# Side-chain replacements at a nanobody interface with a DUF1330 protein

## The target and its binding site

The target was a bacterial protein containing a DUF1330 domain, and the binder was a nanobody (VHH). No assay was performed: all structures and binding outcomes here were predicted by a computational model.

Target sequence: MSAYIIADTHITNPQIYDEYKRQVAPLIAKFGGRFLVRGGHHELLEGSLPVQRLVVIEFPSMQVLKDWYHSPEYAPLLAMRQPAATDHLIAVEGC

Starting nanobody: DVQLVESGGGLVQPGGSLRLSCAASESIPGVFYSAWYRQGPGEQRELVAVIFSNGMIKYADSVKGRFTISRDNAKNMVYLLMSNLRPEDTAVYYCNRGVNIPWGQGTQVTVSS

Modelled complex:
């Protein structure tokens, strides 16, 4: 059962964040993840949902998603991302 | 294949200091970060300190103010100066310089009376 990272990102340092993007992509791929949405255009259809940059990443399972997020390999990249952006990030199980 | 070798560990009393070294078997072009991790018994490796190519440094909260990461790019060396050591700092310490670099064997740091 696939699992998903859904993130809303407010970039505060674009130069550092661009480097994060380059570094994290191969690691996500190594864990079997793939980007379904990576900052694509979005439009509000109803209600209020104040988002800026959306990212959706699919993983083979919730366990693999968690293994990536908590991996020693991700920790330095997380440390790079946090001062360069304000993130709201959830993991959700798919159907 | 780049090999990493950690050294400088040992047995030390609480409050003591140690300086860890990380040597690479060959030059690593385009290294993005250099980092120190530690692993206690039955635990996952945790990030202790990282220095990025742009000079930015981050520390784990548990070691902030006591540990200092540094590097010598000309010698392909990364260092961790550990001061005011505590029993909870007891672990095997590892360095790493990228996701594609194999882990070394680490160096044991033991802090006990």
């Amino acid at each position: 059962m696939s699992a998903y990272i859904i993130a809303d990102t407010h970039i505060t340092n674009p130069q550092i964040y661009d480097e994060y993007k380059r570094q994290v992509a191969p690691l996500i791929a190594k864990f079997g993840g793939r980007f379904l949405v990576r900052g694509g255009h979005h439009e509000l259809l109803e209600g209020s949902l104040p988002v800026q940059r959306l990212v959706v990443i699919e993983f083979p399972s919730m366990q693999v998603l968690k293994d990536w997020y908590h991996s020693p390999e991700y920790a330095p990249l997380l440390a790079m991302r946090q001062p360069a952006a304000t993130d709201h990030l959830i993991a959700v199980e798919g159907c | 294949d780049v090999q990493l070798v950690e050294s400088g560990g040992g047995l030390v009393q609480p409050g003591g200091s140690l300086r860890l070294s990380c040597a690479a078997s060959e030059s690593i072009p385009g290294v993005f970060y250099s980092a120190w991790y530690r692993q206690g018994p039955g635990e996952q490796r945790e990030l202790v300190a990282v220095i990025f190519s742009n000079g930015m440094i981050k520390y784990a909260d548990s070691v902030k103010g006591r540990f200092t990461i540094s590097r010598d790019n000309a010698k392909n060396m990364v260092y961790l100066l550990m001061s005011n050591l505590r029993p909870e700092d007891t672990a095997v310490y590892y360095c790493n310089r990228g996701v594609n670099i194999p882990w070394g064997q680490g160096t044991q740091v033991t802090v006990s009376s």

Residues are numbered sequentially along each chain, without an antibody numbering scheme. The site was mostly helical, including target E19 and Q23 and a largely nonpolar stretch from A75 to P83, with P72 and E73 in an adjoining loop. The nanobody approached it with CDR1, CDR2 and framework residues such as Y37, L47 and W103. Each design was made from the running best, initially the starting nanobody, and compared with it.

## CDR1 against the target helices

The first design carried Y33W, replacing a CDR1 tyrosine that rested on target P76. It came out about level in the prediction and was not kept. Tryptophan met the same proline, suggesting that either ring could cover it, while binder Q44 lost its contacts with target H70 and P72.

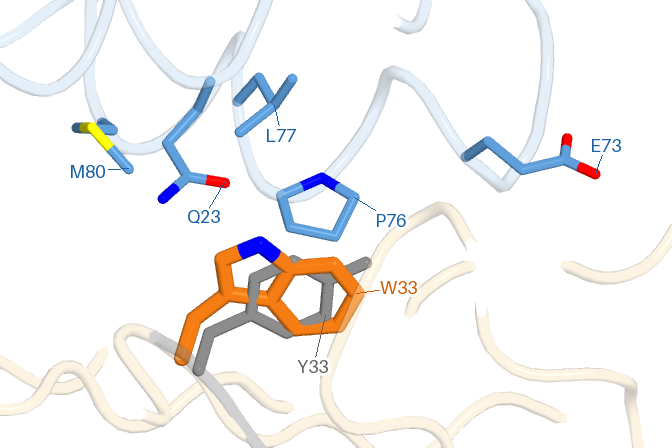
Y33W near target Q23, P76 and L77, with the old side chain in gray, the new one in orange and target residues in blue. Each close-up shows one of several predicted models, with close polar atoms joined by dashes; a bond that most other predictions lack is treated as absent in the text.

F32H replaced the neighbouring phenylalanine, which lay against target E19, Q23 and M80. The design came out far behind in the prediction, and the model could not place it reliably. Histidine is smaller and more polar, and probably suited the methionine and the aliphatic parts of the other side chains less well.

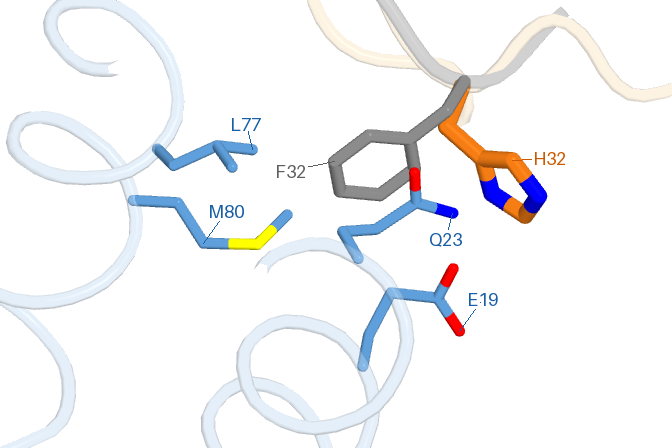
F32H laid onto the earlier pose, with target E19, Q23 and M80.

F32Q was paired with V99N, changing the same phenylalanine and a CDR3 valine that only grazed target K30 and E73. The pair finished far behind in the prediction, with no dependable binding geometry. Both replacements put polar amides where nonpolar groups had been, and their effects could not be separated.

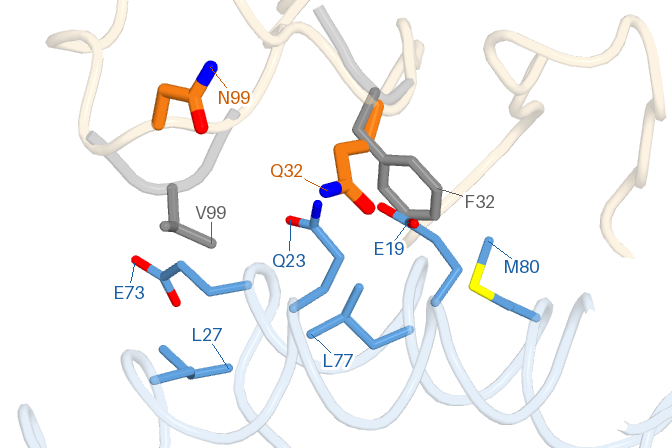
F32Q and V99N laid onto the earlier pose, with target E19, Q23, E73 and M80.

F32I and Y33A together removed the CDR1 rings facing target M80 and P76, respectively. In the prediction this design came out far behind, its placement uncertain. Both new side chains were hydrophobic, so the loss of ring shape and bulk was a plausible cause.

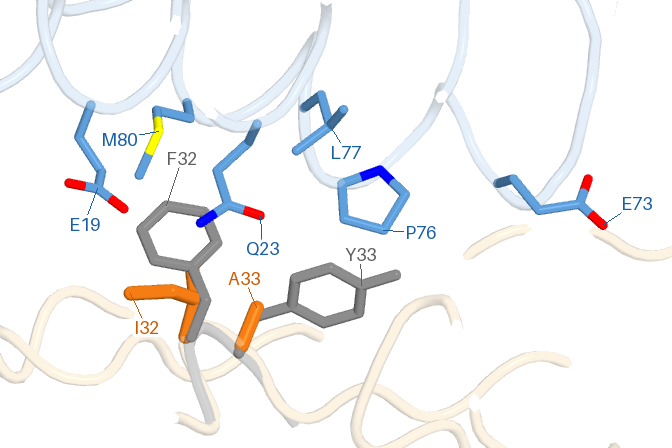
F32I and Y33A laid onto the earlier pose, with target Q23, P76 and M80.

Y33F deleted only the hydroxyl of the tyrosine over target P76. The prediction put it roughly level, and the starting nanobody remained the running best. Phenylalanine preserved the proline contact, so the hydroxyl appeared dispensable.

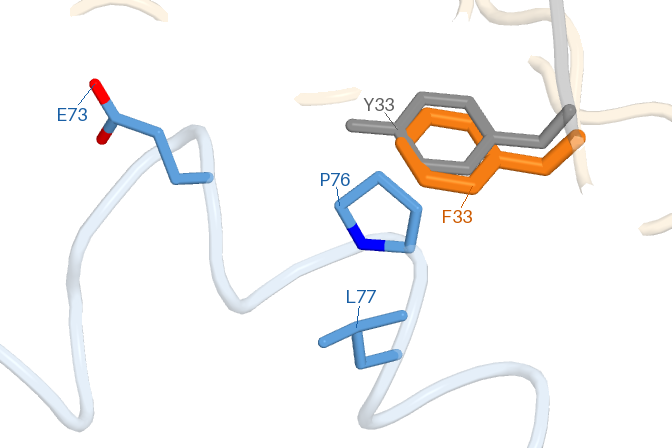
Y33F beside target E73, P76 and L77.

F32L was combined with F52Y, which altered a CDR2 ring lying on target A79 and M80. This design fell far behind in the prediction and had no trustworthy pose. Either the smaller leucine or a new hydroxyl beside nonpolar target residues could have disturbed the packing around M80.

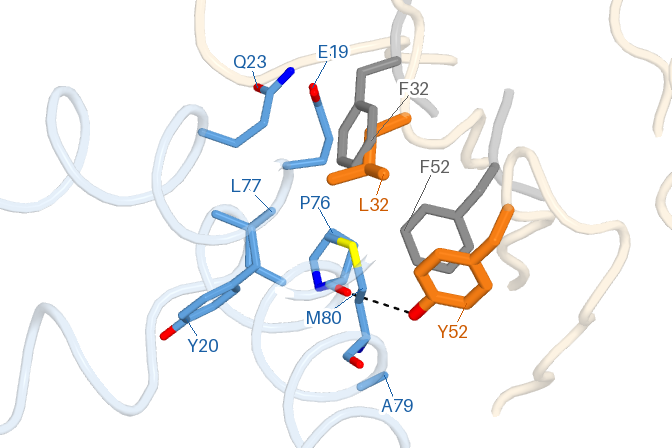
F32L and F52Y among target E19, Q23, A79 and M80.

## CDR2 and the helix bearing A79

K58R replaced a CDR2 lysine that made only glancing contact with target A79. It came out ahead in the prediction and became the running best. Arginine lay along target A79 and P83, probably because its longer side chain and flat guanidinium group covered more of the helix. Binder F32 also reached target L77 and binder M56 met target M80, although binder Q44 lost its contacts.

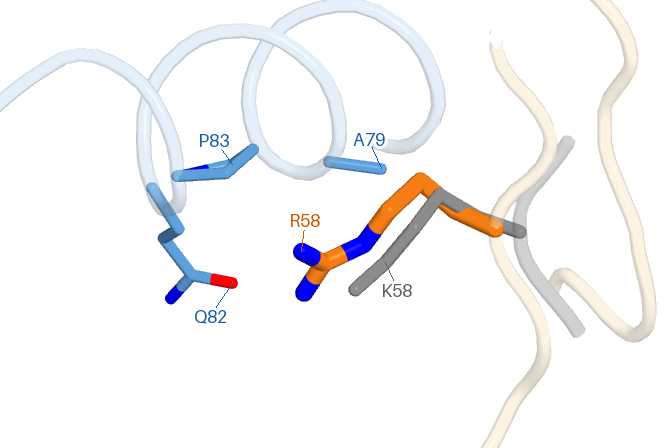
K58R beside target A79, Q82 and P83.

The next design joined Y33F, over target P76, with M56W, at a CDR2 methionine now touching target M80. It came out behind in the prediction. F33 kept the proline contact, but W56 lay against target I16 and P83 instead of M80, and binder R58 lost target A79. Since Y33F had been neutral earlier, the bulky tryptophan was the likelier cause, though it was not tested alone.

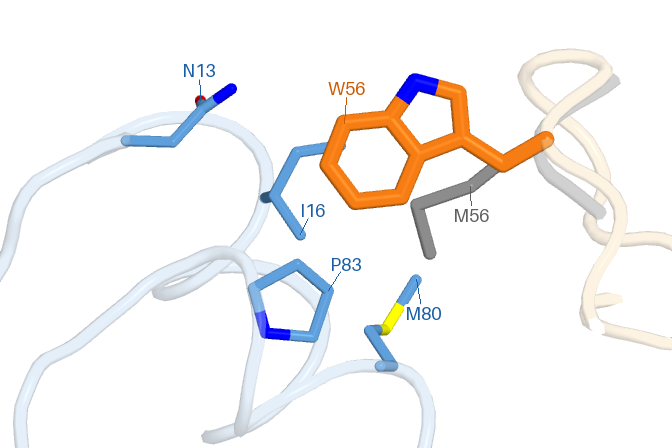
M56W with target I16, M80 and P83.

## CDR1 and the neighbouring loops

F32L and Y33E replaced the phenylalanine contacting target E19, Q23, L77 and M80 and the tyrosine on target P76. The prediction placed this design far behind and gave it no reliable orientation. Besides the loss of both rings, a carboxylate near target E73 may have been unfavourable.

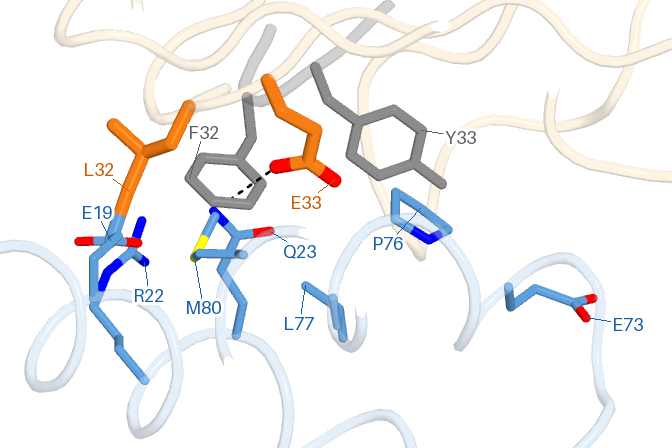
F32L and Y33E near target Q23, E73, P76 and M80.

F32R put a positive charge in place of the ring beside target E19 and M80. It came out far behind in the prediction, without a credible pose. Arginine could in principle pair with the glutamate, but that apparently did not compensate for lost packing against target L77 and M80.

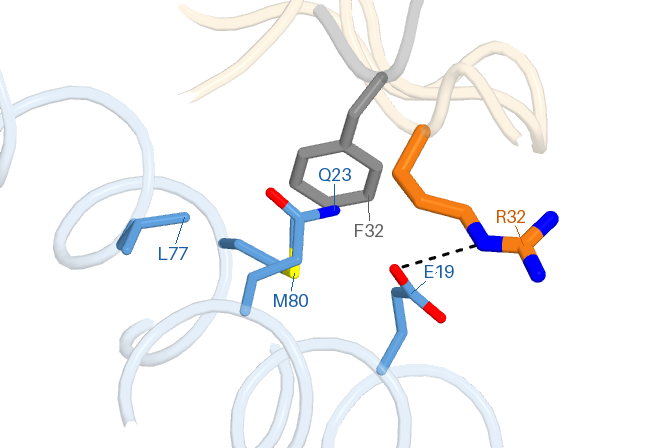
F32R with target E19, Q23, L77 and M80.

Another design combined F32L, again at the ring on target M80, with N54S, at a CDR2 asparagine that brushed target I16. This pair ended far behind in the prediction and could not be docked with confidence. Because N54 had made so little contact, the leucine was the more likely cause.

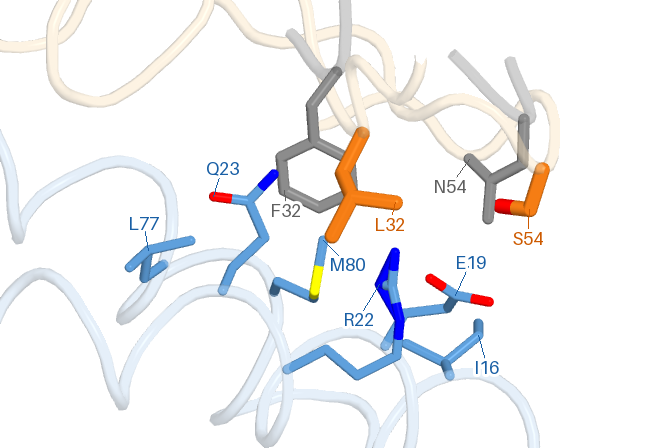
F32L and N54S near target I16, E19, Q23 and M80.

Y33W, over target P76, was then paired with N100G, at a CDR3 asparagine with no persistent target contact. The design came out ahead in the prediction and became the running best, retaining R58. W33 stayed on the proline, and G100 lightly touched target K30. In this design binder V99 lay against target E73, and binder R58 hydrogen-bonded to the backbone of target A79. Glycine may have let CDR3 settle closer, but it was never tested alone, and Y33W had been neutral only in a different background, so neither could be given the credit.

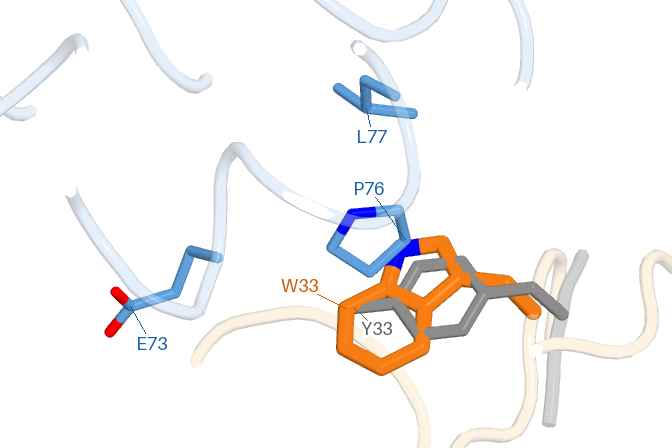
Y33W beside target E73, P76 and L77.

## The CDR1 and CDR2 contacts flanking M80

R58I replaced the arginine that lay along target A79 and P83 and hydrogen-bonded to the A79 backbone. The two designs came out about even in the prediction, and arginine was retained. Isoleucine kept only the packing against A79, and binder V99 lost target E73. Nonpolar contact may therefore have been enough at position 58, without a charge or hydrogen bond.

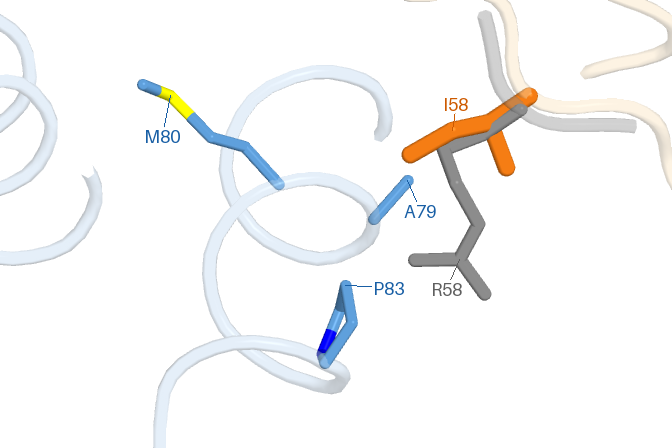
R58I beside target A79, M80 and P83.

F32L was next made alone, at the ring touching target E19, Q23, L77 and M80. It came out far behind in the prediction. Leucine still met E19 and Q23 but no longer L77 or M80, and binder V99 lost target E73. New contacts from binder F52 to target A79 and binder M56 to target P83 did not compensate. Hydrophobicity alone seemed insufficient without the reach of the phenyl ring.

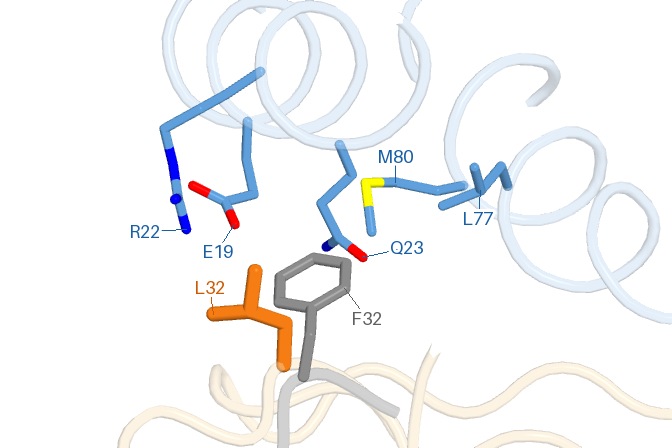
F32L with target E19, Q23, L77 and M80.

W33M and R58D changed the ring on target P76 and the arginine on target A79 and P83. The result was far behind in the prediction, with no well-defined complex. Methionine lacked a flat face for the proline, and a short, acidic aspartate probably suited the nonpolar helix surface poorly; either could have been responsible.

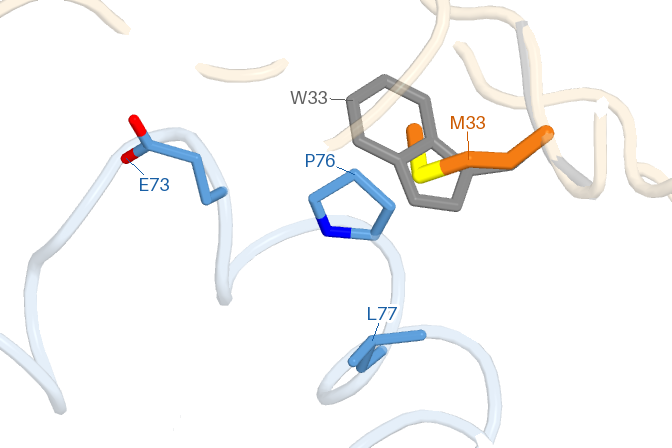
W33M laid onto the earlier pose, with target E73, P76 and L77.

F32L was also combined with R58N, shortening the side chains on target M80 and A79, respectively. The prediction left this design far behind. L32 retained only target Q23, N58 scarcely reached target A79, and binder V99 lost target E73, although binder W33 gained a hydrogen bond to Q23. F32L alone had been comparably costly, so the asparagine's share was unclear.

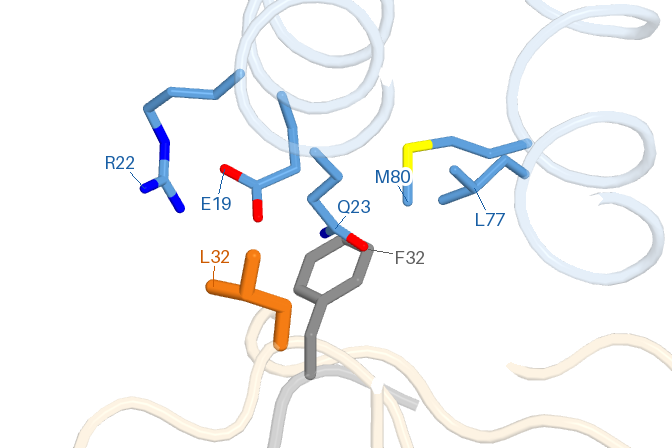
F32L near target E19, Q23, L77 and M80.

R58K restored the original lysine in place of the arginine spanning target A79 and P83. It came out behind in the prediction. Lysine touched A79 but lost P83 and the backbone hydrogen bond, indicating that positive charge was not sufficient. Isoleucine had lost the same contacts without penalty, so the contacts alone did not explain the difference.

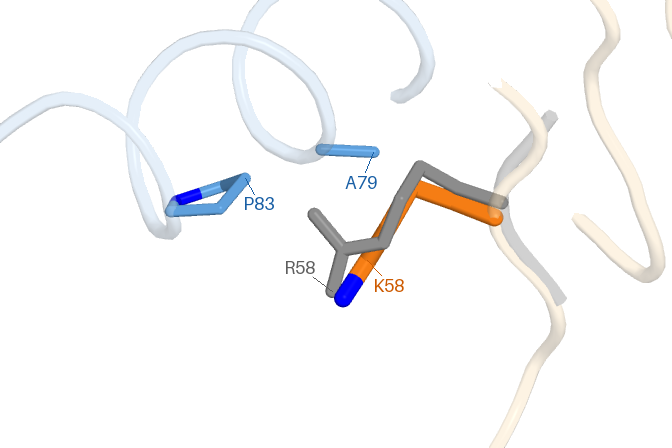
R58K beside target A79 and P83.

F32Y added a hydroxyl to the ring contacting target E19, Q23, L77 and M80. This design came out behind in the prediction, though by less than the other replacements at this position. Tyrosine kept E19 and M80 but lost Q23 and L77. Among other shifts, binder W33 gained a hydrogen bond to target Q23, while binder R58 lost target P83 and binder V99 lost target E73. The ring probably preserved part of the fit, with the hydroxyl displacing it.

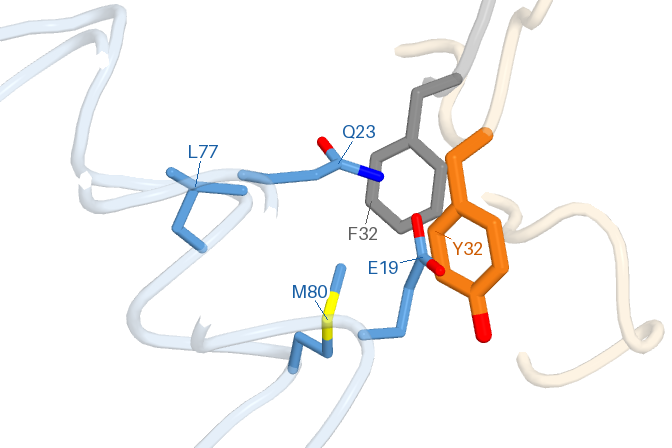
F32Y with target E19, Q23, L77 and M80.

## The interface as a whole

The best design overall carried Y33W, K58R and N100G. It came out far ahead of the starting nanobody in the prediction, with moderate confidence in the modelled interface.

Final nanobody: DVQLVESGGGLVQPGGSLRLSCAASESIPGVFWSAWYRQGPGEQRELVAVIFSNGMIRYADSVKGRFTISRDNAKNMVYLLMSNLRPEDTAVYYCNRGVGIPWGQGTQVTVSS

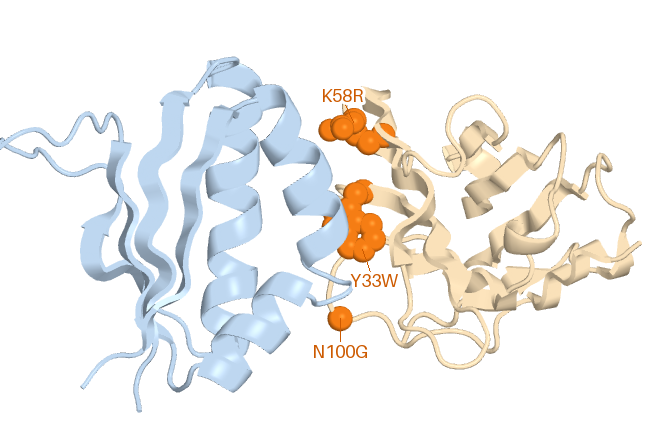
The final complex, with the target in pale blue, the nanobody in pale orange and side chains differing from the start as orange spheres.

The predictions favoured phenylalanine at binder position 32, lying against target E19, Q23, L77 and M80; every design that replaced it fell behind. Position 33 accepted tyrosine, phenylalanine or tryptophan over target P76. At position 58, arginine or isoleucine suited the surface at target A79 better than lysine, and glycine at position 100 was favoured in combination with W33.

The remaining contacts came from binder F52 on target P76 and M80, binder V99 on target L27, K30 and E73, and the framework. There, binder Y37 and W103 met target P72, with Y37 hydrogen-bonded to its backbone, and binder L47 covered target A75 and P76. These framework residues were never varied.

Overall, the predictions favoured aromatic and nonpolar coverage of the target helices and disfavoured smaller, polar or charged residues at binder position 32. More tentatively, since the evidence came from paired replacements, they argued against non-aromatic residues at 33, tryptophan at 56 and short polar or acidic residues at 58.